Q: The target is a bacterial type II toxin of the RelE/ParE family: MSYQVLVGHEAEKTIVKLDRTTAGRIRDQIRKIAANPFDPRISNQLKMTPEKRYSRVGDWRIVYEVNEIQKVIDVSAVQHRSRVYKELKK

The starting antibody Fv, numbered sequentially along each chain, is: VH: QVQLVQSGAEVKKPGSSVKVSCKASGYTSSDTTVHWVRQAPGQGLEWMGEILPSSGDADYNQRFKGRVTITADESTSTAYMELSSLRSEDTAVYYCARHDLSGDSYISIWGQGTLVTVSS VL: DIVMTQTPLSLSVTPGQPASISCRSSQSDSEFPTDNELHWYLQKPGQSPQLLIYEVSNRASGVPDRFSGSGSGTDFTLKISRVEAEDVGVYYCMQELWDTYTFGQGTKLEIK

Here is the predicted structure of the unmutated complex.
């Protein structure tokens, strides 16, 4: 049974601006996250914010949180890897 | 299959500049970073910088202290690396590289290399 | 600046024997919010670099299973279980740290 995925407004805006192939790969990865959000092959914990996890698609990072009680995944960001670092600094 | 084709070899004098091009053929993506890496004769690989073509955002290895400028033209699927104030130690093969969108998730597609020779 | 130190700098190996190459980063990945950002490349004589291992332990497409990668923190290892003649070349580790990439100095592998 997969999780319900809620893609945040800013994350969705980023995805729709990407080229078709990159956007498609990101949406495919979100489906994999929904099926198993803790799969070590695709999921990594953010060390400074342990409640958040991320998944990689090329240069892009899908940042999300898992609510195990409600079986909901909140995708809060889809960002270029270099911007993720800057966001965590401020 | 994506291929990266670079401009031809160049011979330059110290103090001048060089601009190397890297054109992607096949599938192109402005949302995939293009990297520049050089290799002096008999030496190892040195990362110079990268650009995300869709935003124009570039990141540079600080060892070049502002001598390198990386740009991209989305309409031609071409990235450029310009190195100014050339010195003899800048003699090297210059590579561009990027992710393979159809397979591996990391930098796996490399250009053929461009030899830049700096001699007085 | 990050320095990636490879050992040994040169290997001479009898065909069929194992080989091991170490890579040490001067900066721990635990100081950054991501992990597993260490990659391995092979440059065969006269060729552009080719990706062998990405994210510590994942083999790139077409890479034989005799190649394996491991490690964490600042210490990483590439192993070849049985060296073959086609494996000759220079091996580089590369650490990706968000907006910066650093190669090790390389390890030349030769056949005895």
């Amino acid at each position: 049974m997969s999780y319900q995925v809620l893609v945040g407004h800013e994350a969705e805006k980023t995805i729709v601006k990407l080229d078709r192939t990159t956007a498609g790969r990101i949406r495919d990865q979100i489906r994999k996250i929904a099926a198993n959000p803790f799969d070590p092959r695709i999921s990594n914990q953010l060390k400074m914010t342990p409640e958040k996890r991320y998944s990689r698609v090329g240069d892009w990072r899908i940042v999300y949180e898992v609510n195990e009680i409600q079986k909901v995944i909140d995708v809060s960001a889809v960002q270029h890897r270099s911007r993720v670092y800057k966001e965590l600094k401020k | 299959q994506v291929q990266l084709v670079q401009s031809g070899a160049e011979v330059k004098k110290p103090g001048s500049s060089v601009k190397v091009s890297c054109k992607a053929s096949g599938y192109t993506s402005s949302d995939t970073t293009v990297h520049w890496v050089r290799q002096a004769p008999g030496q190892g690989l040195e990362w110079m910088g990268e650009i995300l073509p869709s935003s124009g955002d570039a990141d540079y290895n600080q060892r070049f202290k502002g001598r390198v400028t990386i740009t991209a033209d989305e309409s031609t699927s071409t990235a450029y690396m310009e190195l100014s104030s050339l010195r003899s130690e800048d003699t090297a093969v210059y590579y561009c590289a990027r992710h393979d969108l159809s397979g591996d998730s990391y930098i796996s597609i490399w250009g053929q290399g461009t030899l830049v020779t700096v001699s007085s | 600046d990050i320095v990636m130190t490879q050992t040994p700098l040169s290997l001479s190996v009898t065909p069929g024997q194992p080989a091991s190459i170490s890579c040490r980063s001067s900066q721990s990945d635990s100081e950054f919010p991501t992990d597993n950002e260490l990659h391995w490349y092979l440059q065969k004589p006269g060729q552009s670099p080719q990706l062998l291992i990405y994210e510590v332990s994942n083999r790139a497409s077409g890479v034989p299973d005799r190649f394996s990668g491991s490690g964490s923190g600042t210490d990483f290892t590439l192993k070849i279980s049985r060296v073959e003649a086609e494996d000759v070349g220079v091996y580089y580790c590369m650490q990706e740290l968000w907006d910066t990439y650093t190669f090790g100095q390389g390890t030349k592998l030769e056949i005895k």

Where do they meet?

A: The heavy chain covers target Asp19 to Arg25, plus Asp59, Trp60 and His80. Acidic light-chain residues face target Lys47, Arg56, Arg61 and Arg81. Every verdict on binding comes from a predicted interface, so structures and outcomes alike are computed, not measured.

Q: Heavy Thr33 hydrogen-bonds to target Asp59 and His80, light Pro33 grazes the surface, and light Trp98 contacts target Arg81 and Tyr85. Might heavy T33F with light P33W and W98G bind more poorly?

A: Yes, far poorer binding is expected. No reliable pose emerges, and no single swap can be blamed.

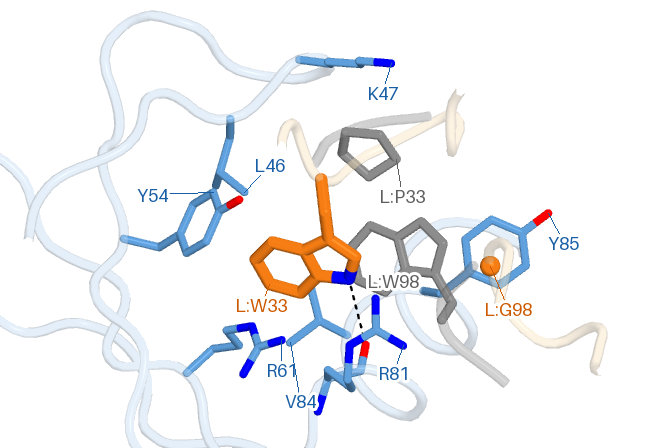
Light P33W and W98G near target Arg81 and Tyr85, with old side chains gray, new ones orange and target residues blue. Only one of the repeated predictions is pictured each time, with dashes for its possible hydrogen bonds; the discussion ignores those that don't recur across predictions.

Q: Heavy Asp31 contacts target Leu18, Asp19, Thr22 and Trp60, while heavy Asp59 brushes target Ser82. Do heavy D31R, T33V and D59H disrupt association?

A: Yes, severe disruption is predicted, with no dependable pose. Lost hydrogen bonds may contribute.

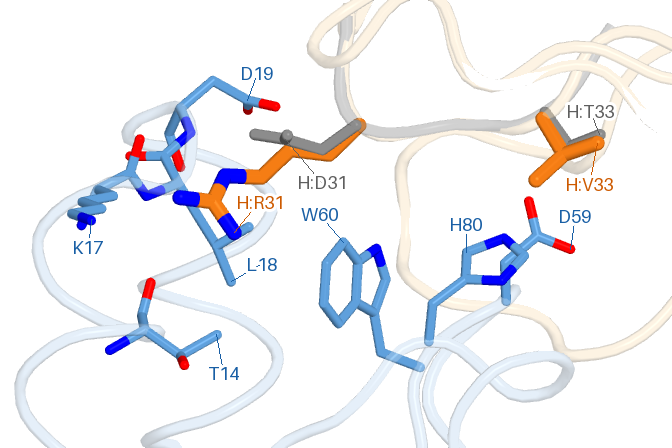
Heavy D31R and T33V, laid onto the earlier pose, near target Asp19, Asp59 and Trp60.

Q: Light Glu55 forms a salt bridge with target Arg56. Does light E55G cost us anything?

A: No, predicted binding holds. Glycine loses the contact, but light Glu37 also pairs with that arginine and may suffice.

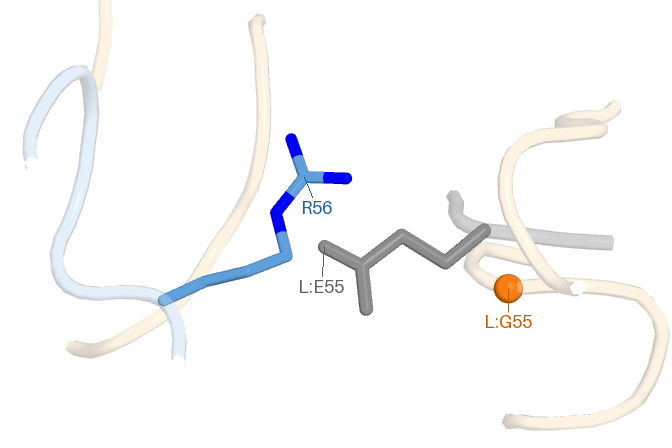
Light E55G beside target Arg56.

Q: Might heavy T33H, changing the partner of target Asp59 and His80, bind more poorly?

A: Yes, poorer binding is expected. Histidine still hydrogen-bonds to both and presses against them, so its bulk may be the problem.

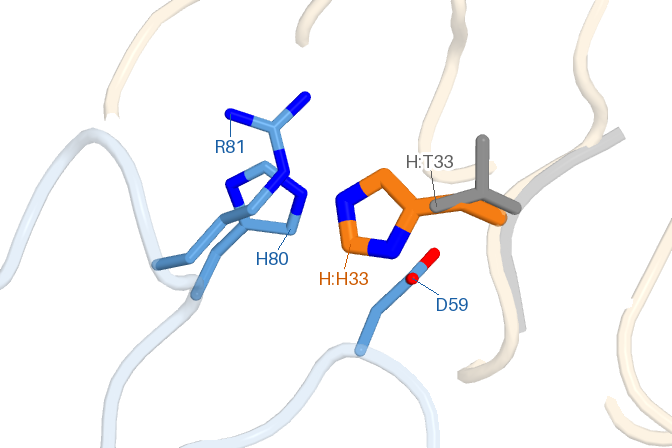
Heavy T33H beside target Asp59 and His80.

Q: Does light E55S, at the bridge to target Arg56, disrupt association?

A: No, modelled association is about the same. Serine hardly reaches the arginine, again suggesting a dispensable bridge.

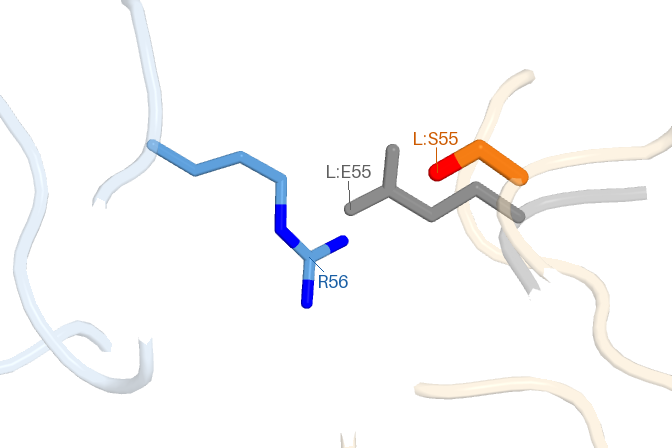
Light E55S beside target Arg56.

Q: Heavy Leu52 rests on target His80, light Ser30 grazes target Lys47, and light Glu37 pairs with target Arg56. Does heavy L52H with light S30K and E37F cost us binding?

A: Yes, a large loss is predicted, and the pose is uncertain. Removing an acid and adding a lysine may suit this basic patch poorly, though the swaps are not separated.

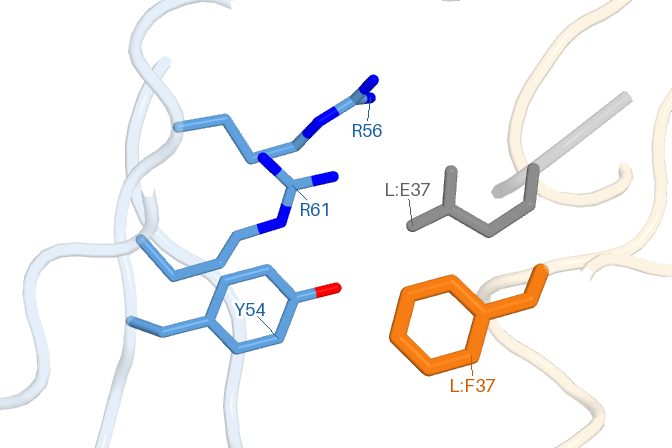
Light E37F near target Tyr54, Arg56 and Arg61.

Q: Heavy His35 and light Asp99 skim target Arg81, and the backbone of heavy Leu101 hydrogen-bonds to target Arg25. Might heavy H35G and L101K with light D99R bind more poorly?

A: No, predicted binding is similar, but in a different pose, which obscures each swap's effect. The glycine makes no lasting contact, the lysine meets target Asp19 and Thr21, and the arginine lies against target Ser82 and the like-charged Arg81.

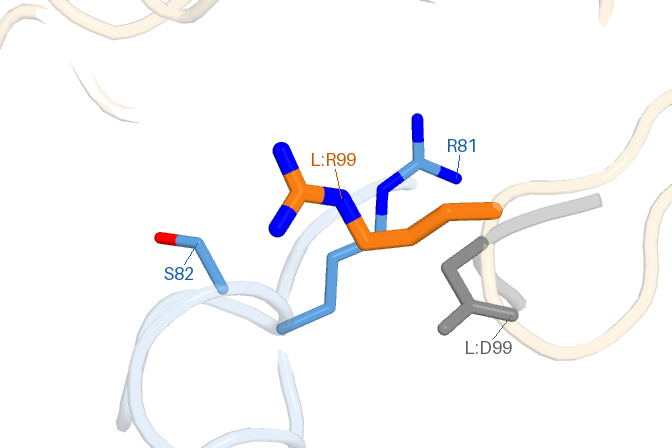
Light D99R near target Arg81 and Ser82, with the old binder laid onto the new pose.

Q: Does heavy T33W, at the hydrogen bonds to target Asp59 and His80, disrupt association?

A: Yes, predicted association suffers greatly. No clear pose forms, and tryptophan is probably too large.

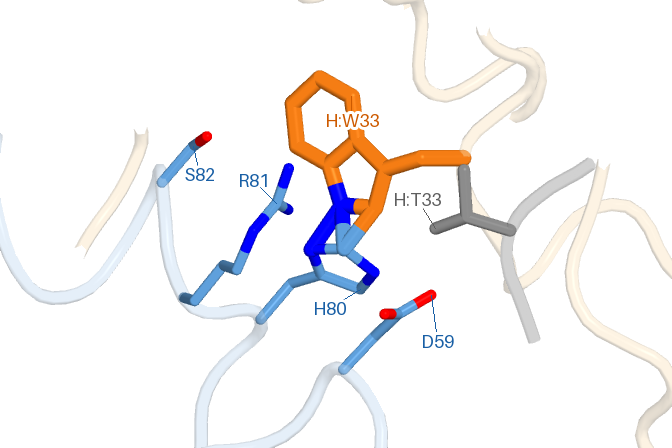
Heavy T33W near target Asp59 and His80.

Q: Does the smaller heavy T33I, facing the same pair, cost us anything?

A: Yes, computed binding falls steeply, again without a settled pose. Isoleucine branches like threonine but lacks its hydroxyl, suggesting that polarity matters alongside size.

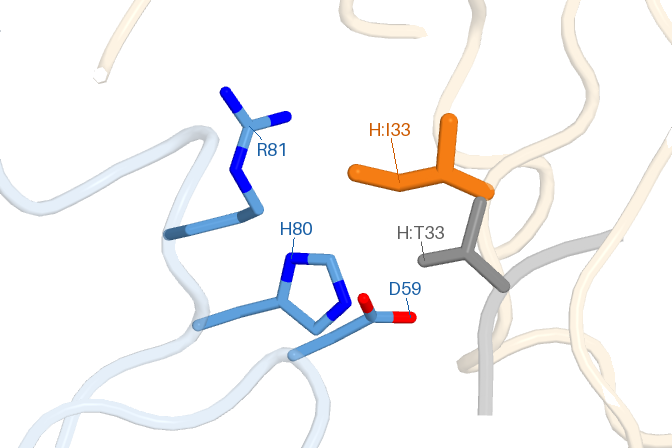
Heavy T33I near target Asp59 and His80.

Q: Light Thr34 only brushes target Lys47. Might light T34S bind more poorly?

A: No, it is expected to bind better, and it replaces the start as the best design so far. Serine lightly touches target Asn44, Gln45, Lys47 and Tyr54. Heavy Leu52 gains contact with target Trp60, and light Asp99 with target Ser82, so losing a methyl group may let the antibody settle more closely.

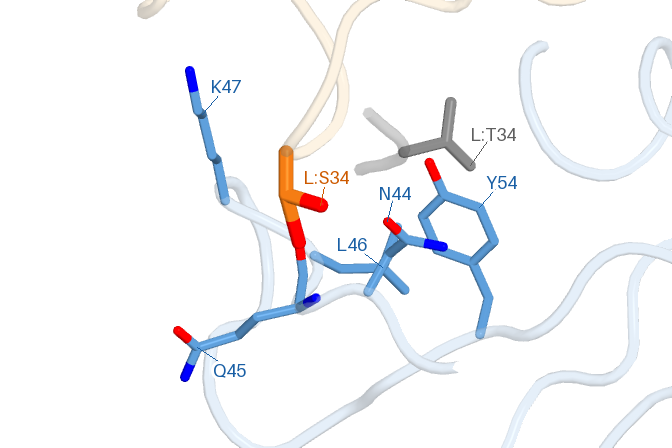
Light T34S near target Lys47 and Tyr54, with the old binder laid onto the new pose.

Q: Heavy Asp31 hydrogen-bonds to the backbone of target Asp19, heavy Gly103 grazes target Arg25, and heavy Asp104 has no stable partner. Do heavy D31K, G103E and D104E disrupt association?

A: Yes, severely, by prediction, leaving no trustworthy pose. Both designs with a base at heavy position 31 fare badly, although neither isolates it.

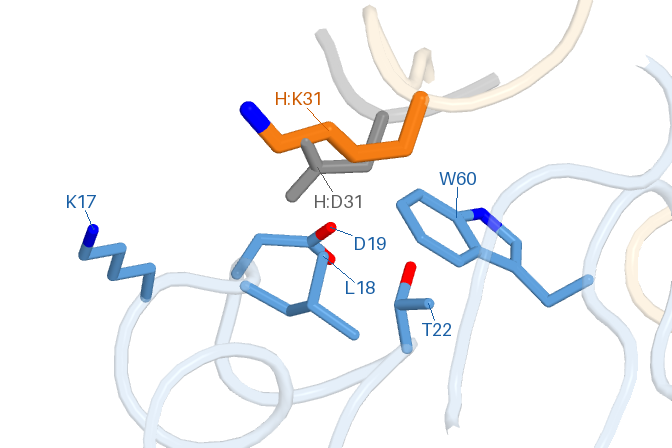
Heavy D31K near target Leu18, Asp19 and Trp60.

Q: Does heavy G103Q alone, beside target Arg25, cost us anything?

A: No, it gains predicted binding and joins light T34S in the best design so far. Glutamine makes no persistent contact, so the contacts do not explain the gain.

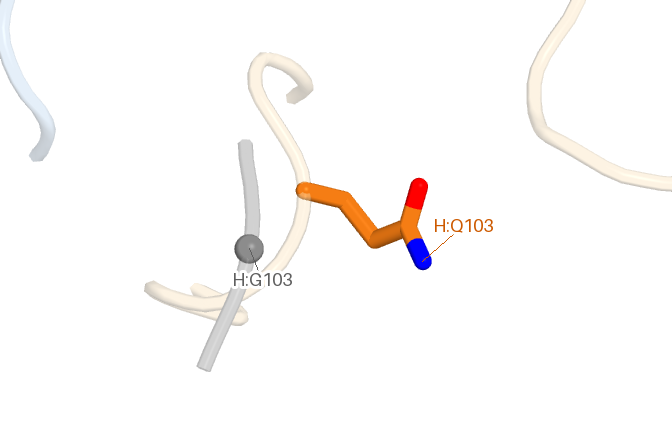
Heavy G103Q, with no target residue close enough to draw.

Q: Light Tyr101 lies against target Arg81 and hydrogen-bonds to it, while heavy Leu101 and light Glu55 hold target Arg25 and Arg56, respectively. Might heavy L101I with light E55R and Y101K bind more poorly?

A: Yes, much poorer binding is expected. Isoleucine keeps the backbone bond and touches target Thr21, but the pose shifts and light Asp29 loses target Lys47. The new positive charges sit near target Arg56 and Arg81, making repulsion a plausible cause.

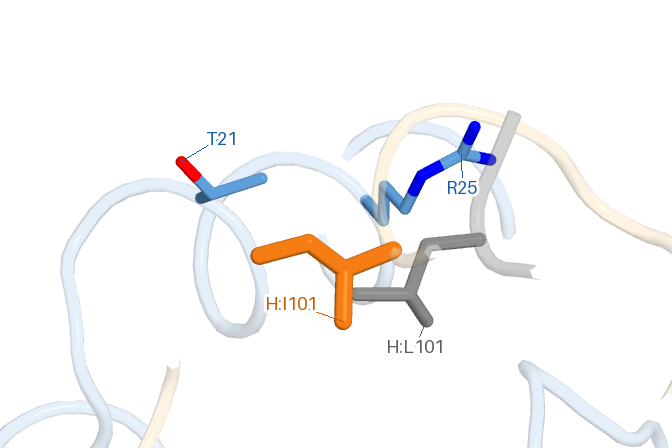
Heavy L101I beside target Thr21 and Arg25.

Q: Light Asn36 hydrogen-bonds to target Asn44 and, through its backbone, to target Arg56. Does light N36T disrupt association?

A: Yes, strong disruption is predicted. Threonine makes neither bond, and nearby backbone bonds to target Lys47 vanish, despite some gains elsewhere. Its branched side chain may reshape the loop.

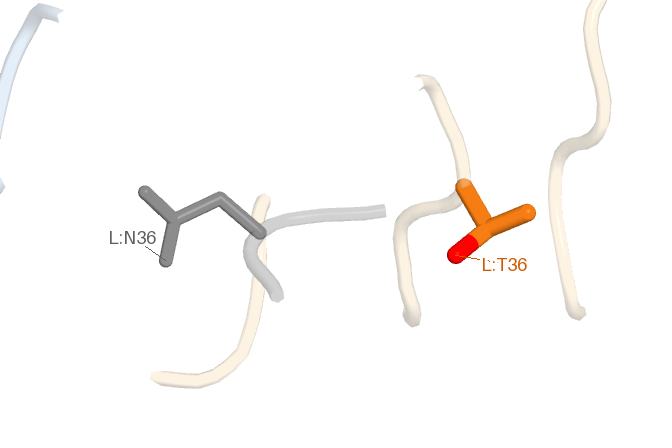
Light N36T, with the old binder laid onto the new pose and no target residue close enough to draw.

Q: Heavy Leu101 holds target Arg25 through its backbone, heavy Gln103 has no steady partner, and light Tyr101 bonds to target Arg81. Do heavy L101W and Q103G with light Y101F cost us binding?

A: No, predicted binding improves, making this the best design so far. Tryptophan keeps the backbone bond, spreads over target Thr21, Thr22, Arg25, Val57 and Gly58, and hydrogen-bonds to Thr22. Phenylalanine still rests on target Arg81, the restored glycine stays free, and heavy Tyr27 loses target Thr21. The broad indole contact may drive the gain, but no design isolates it.

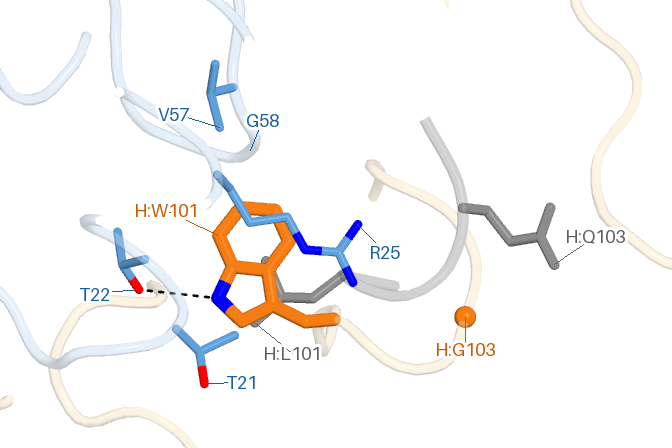
Heavy L101W and Q103G, with target Thr21, Thr22, Arg25, Val57 and Gly58.

Q: Heavy Ser29 hydrogen-bonds to target Asp19. Might heavy S29T bind more poorly?

A: Yes, weaker binding is expected. That bond survives, but heavy Trp101 loses its bond to target Thr22, and heavy Asp59 loses target Ser82 and Lys86. The extra methyl may nudge the heavy chain aside.

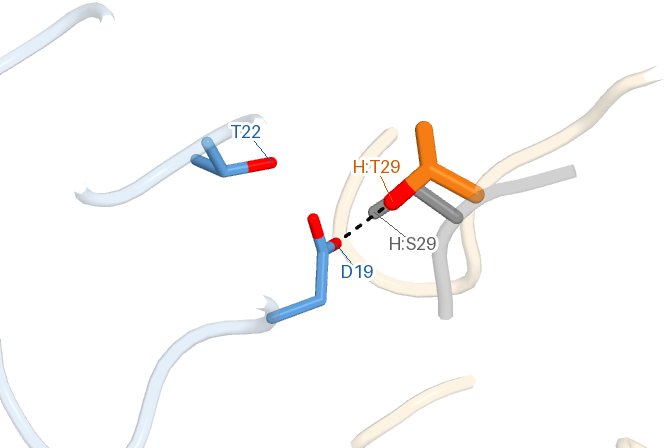
Heavy S29T beside target Asp19 and Thr22.

Q: Which design ranks highest overall?

A: The one carrying heavy L101W with light T34S and Y101F. It is predicted to bind far better than the start, with moderate confidence in its interface: VH: QVQLVQSGAEVKKPGSSVKVSCKASGYTSSDTTVHWVRQAPGQGLEWMGEILPSSGDADYNQRFKGRVTITADESTSTAYMELSSLRSEDTAVYYCARHDWSGDSYISIWGQGTLVTVSS VL: DIVMTQTPLSLSVTPGQPASISCRSSQSDSEFPSDNELHWYLQKPGQSPQLLIYEVSNRASGVPDRFSGSGSGTDFTLKISRVEAEDVGVYYCMQELWDTFTFGQGTKLEIK

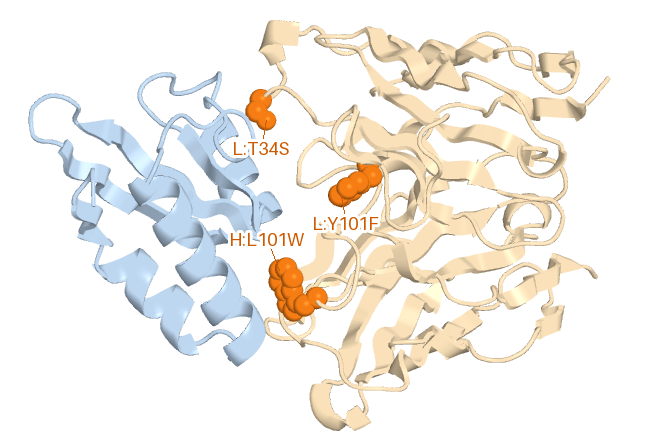
The final complex, with the target pale blue, the binder pale orange and side chains that differ from the start as orange spheres.

Q: What does this target want from a binder?

A: On the heavy chain, the predictions favor small, polar Thr33 against target Asp59 and His80, and Ser29 against target Asp19. Evidence from combined swaps also supports heavy Asp31 and a broad aromatic at heavy position 101.

On the light chain, they favor Ser34 and Asn36 over threonine. The best model sets acidic light Asp29, Asp35, Glu37 and Glu96 against the target's basic patch, with aromatic light Trp98 and Phe101 on target Arg81. Light Glu55 can shrink with little effect. The predictions argue against bulky or nonpolar residues at heavy position 33 and, more tentatively, positive charges at heavy position 31 or light positions 55 and 101.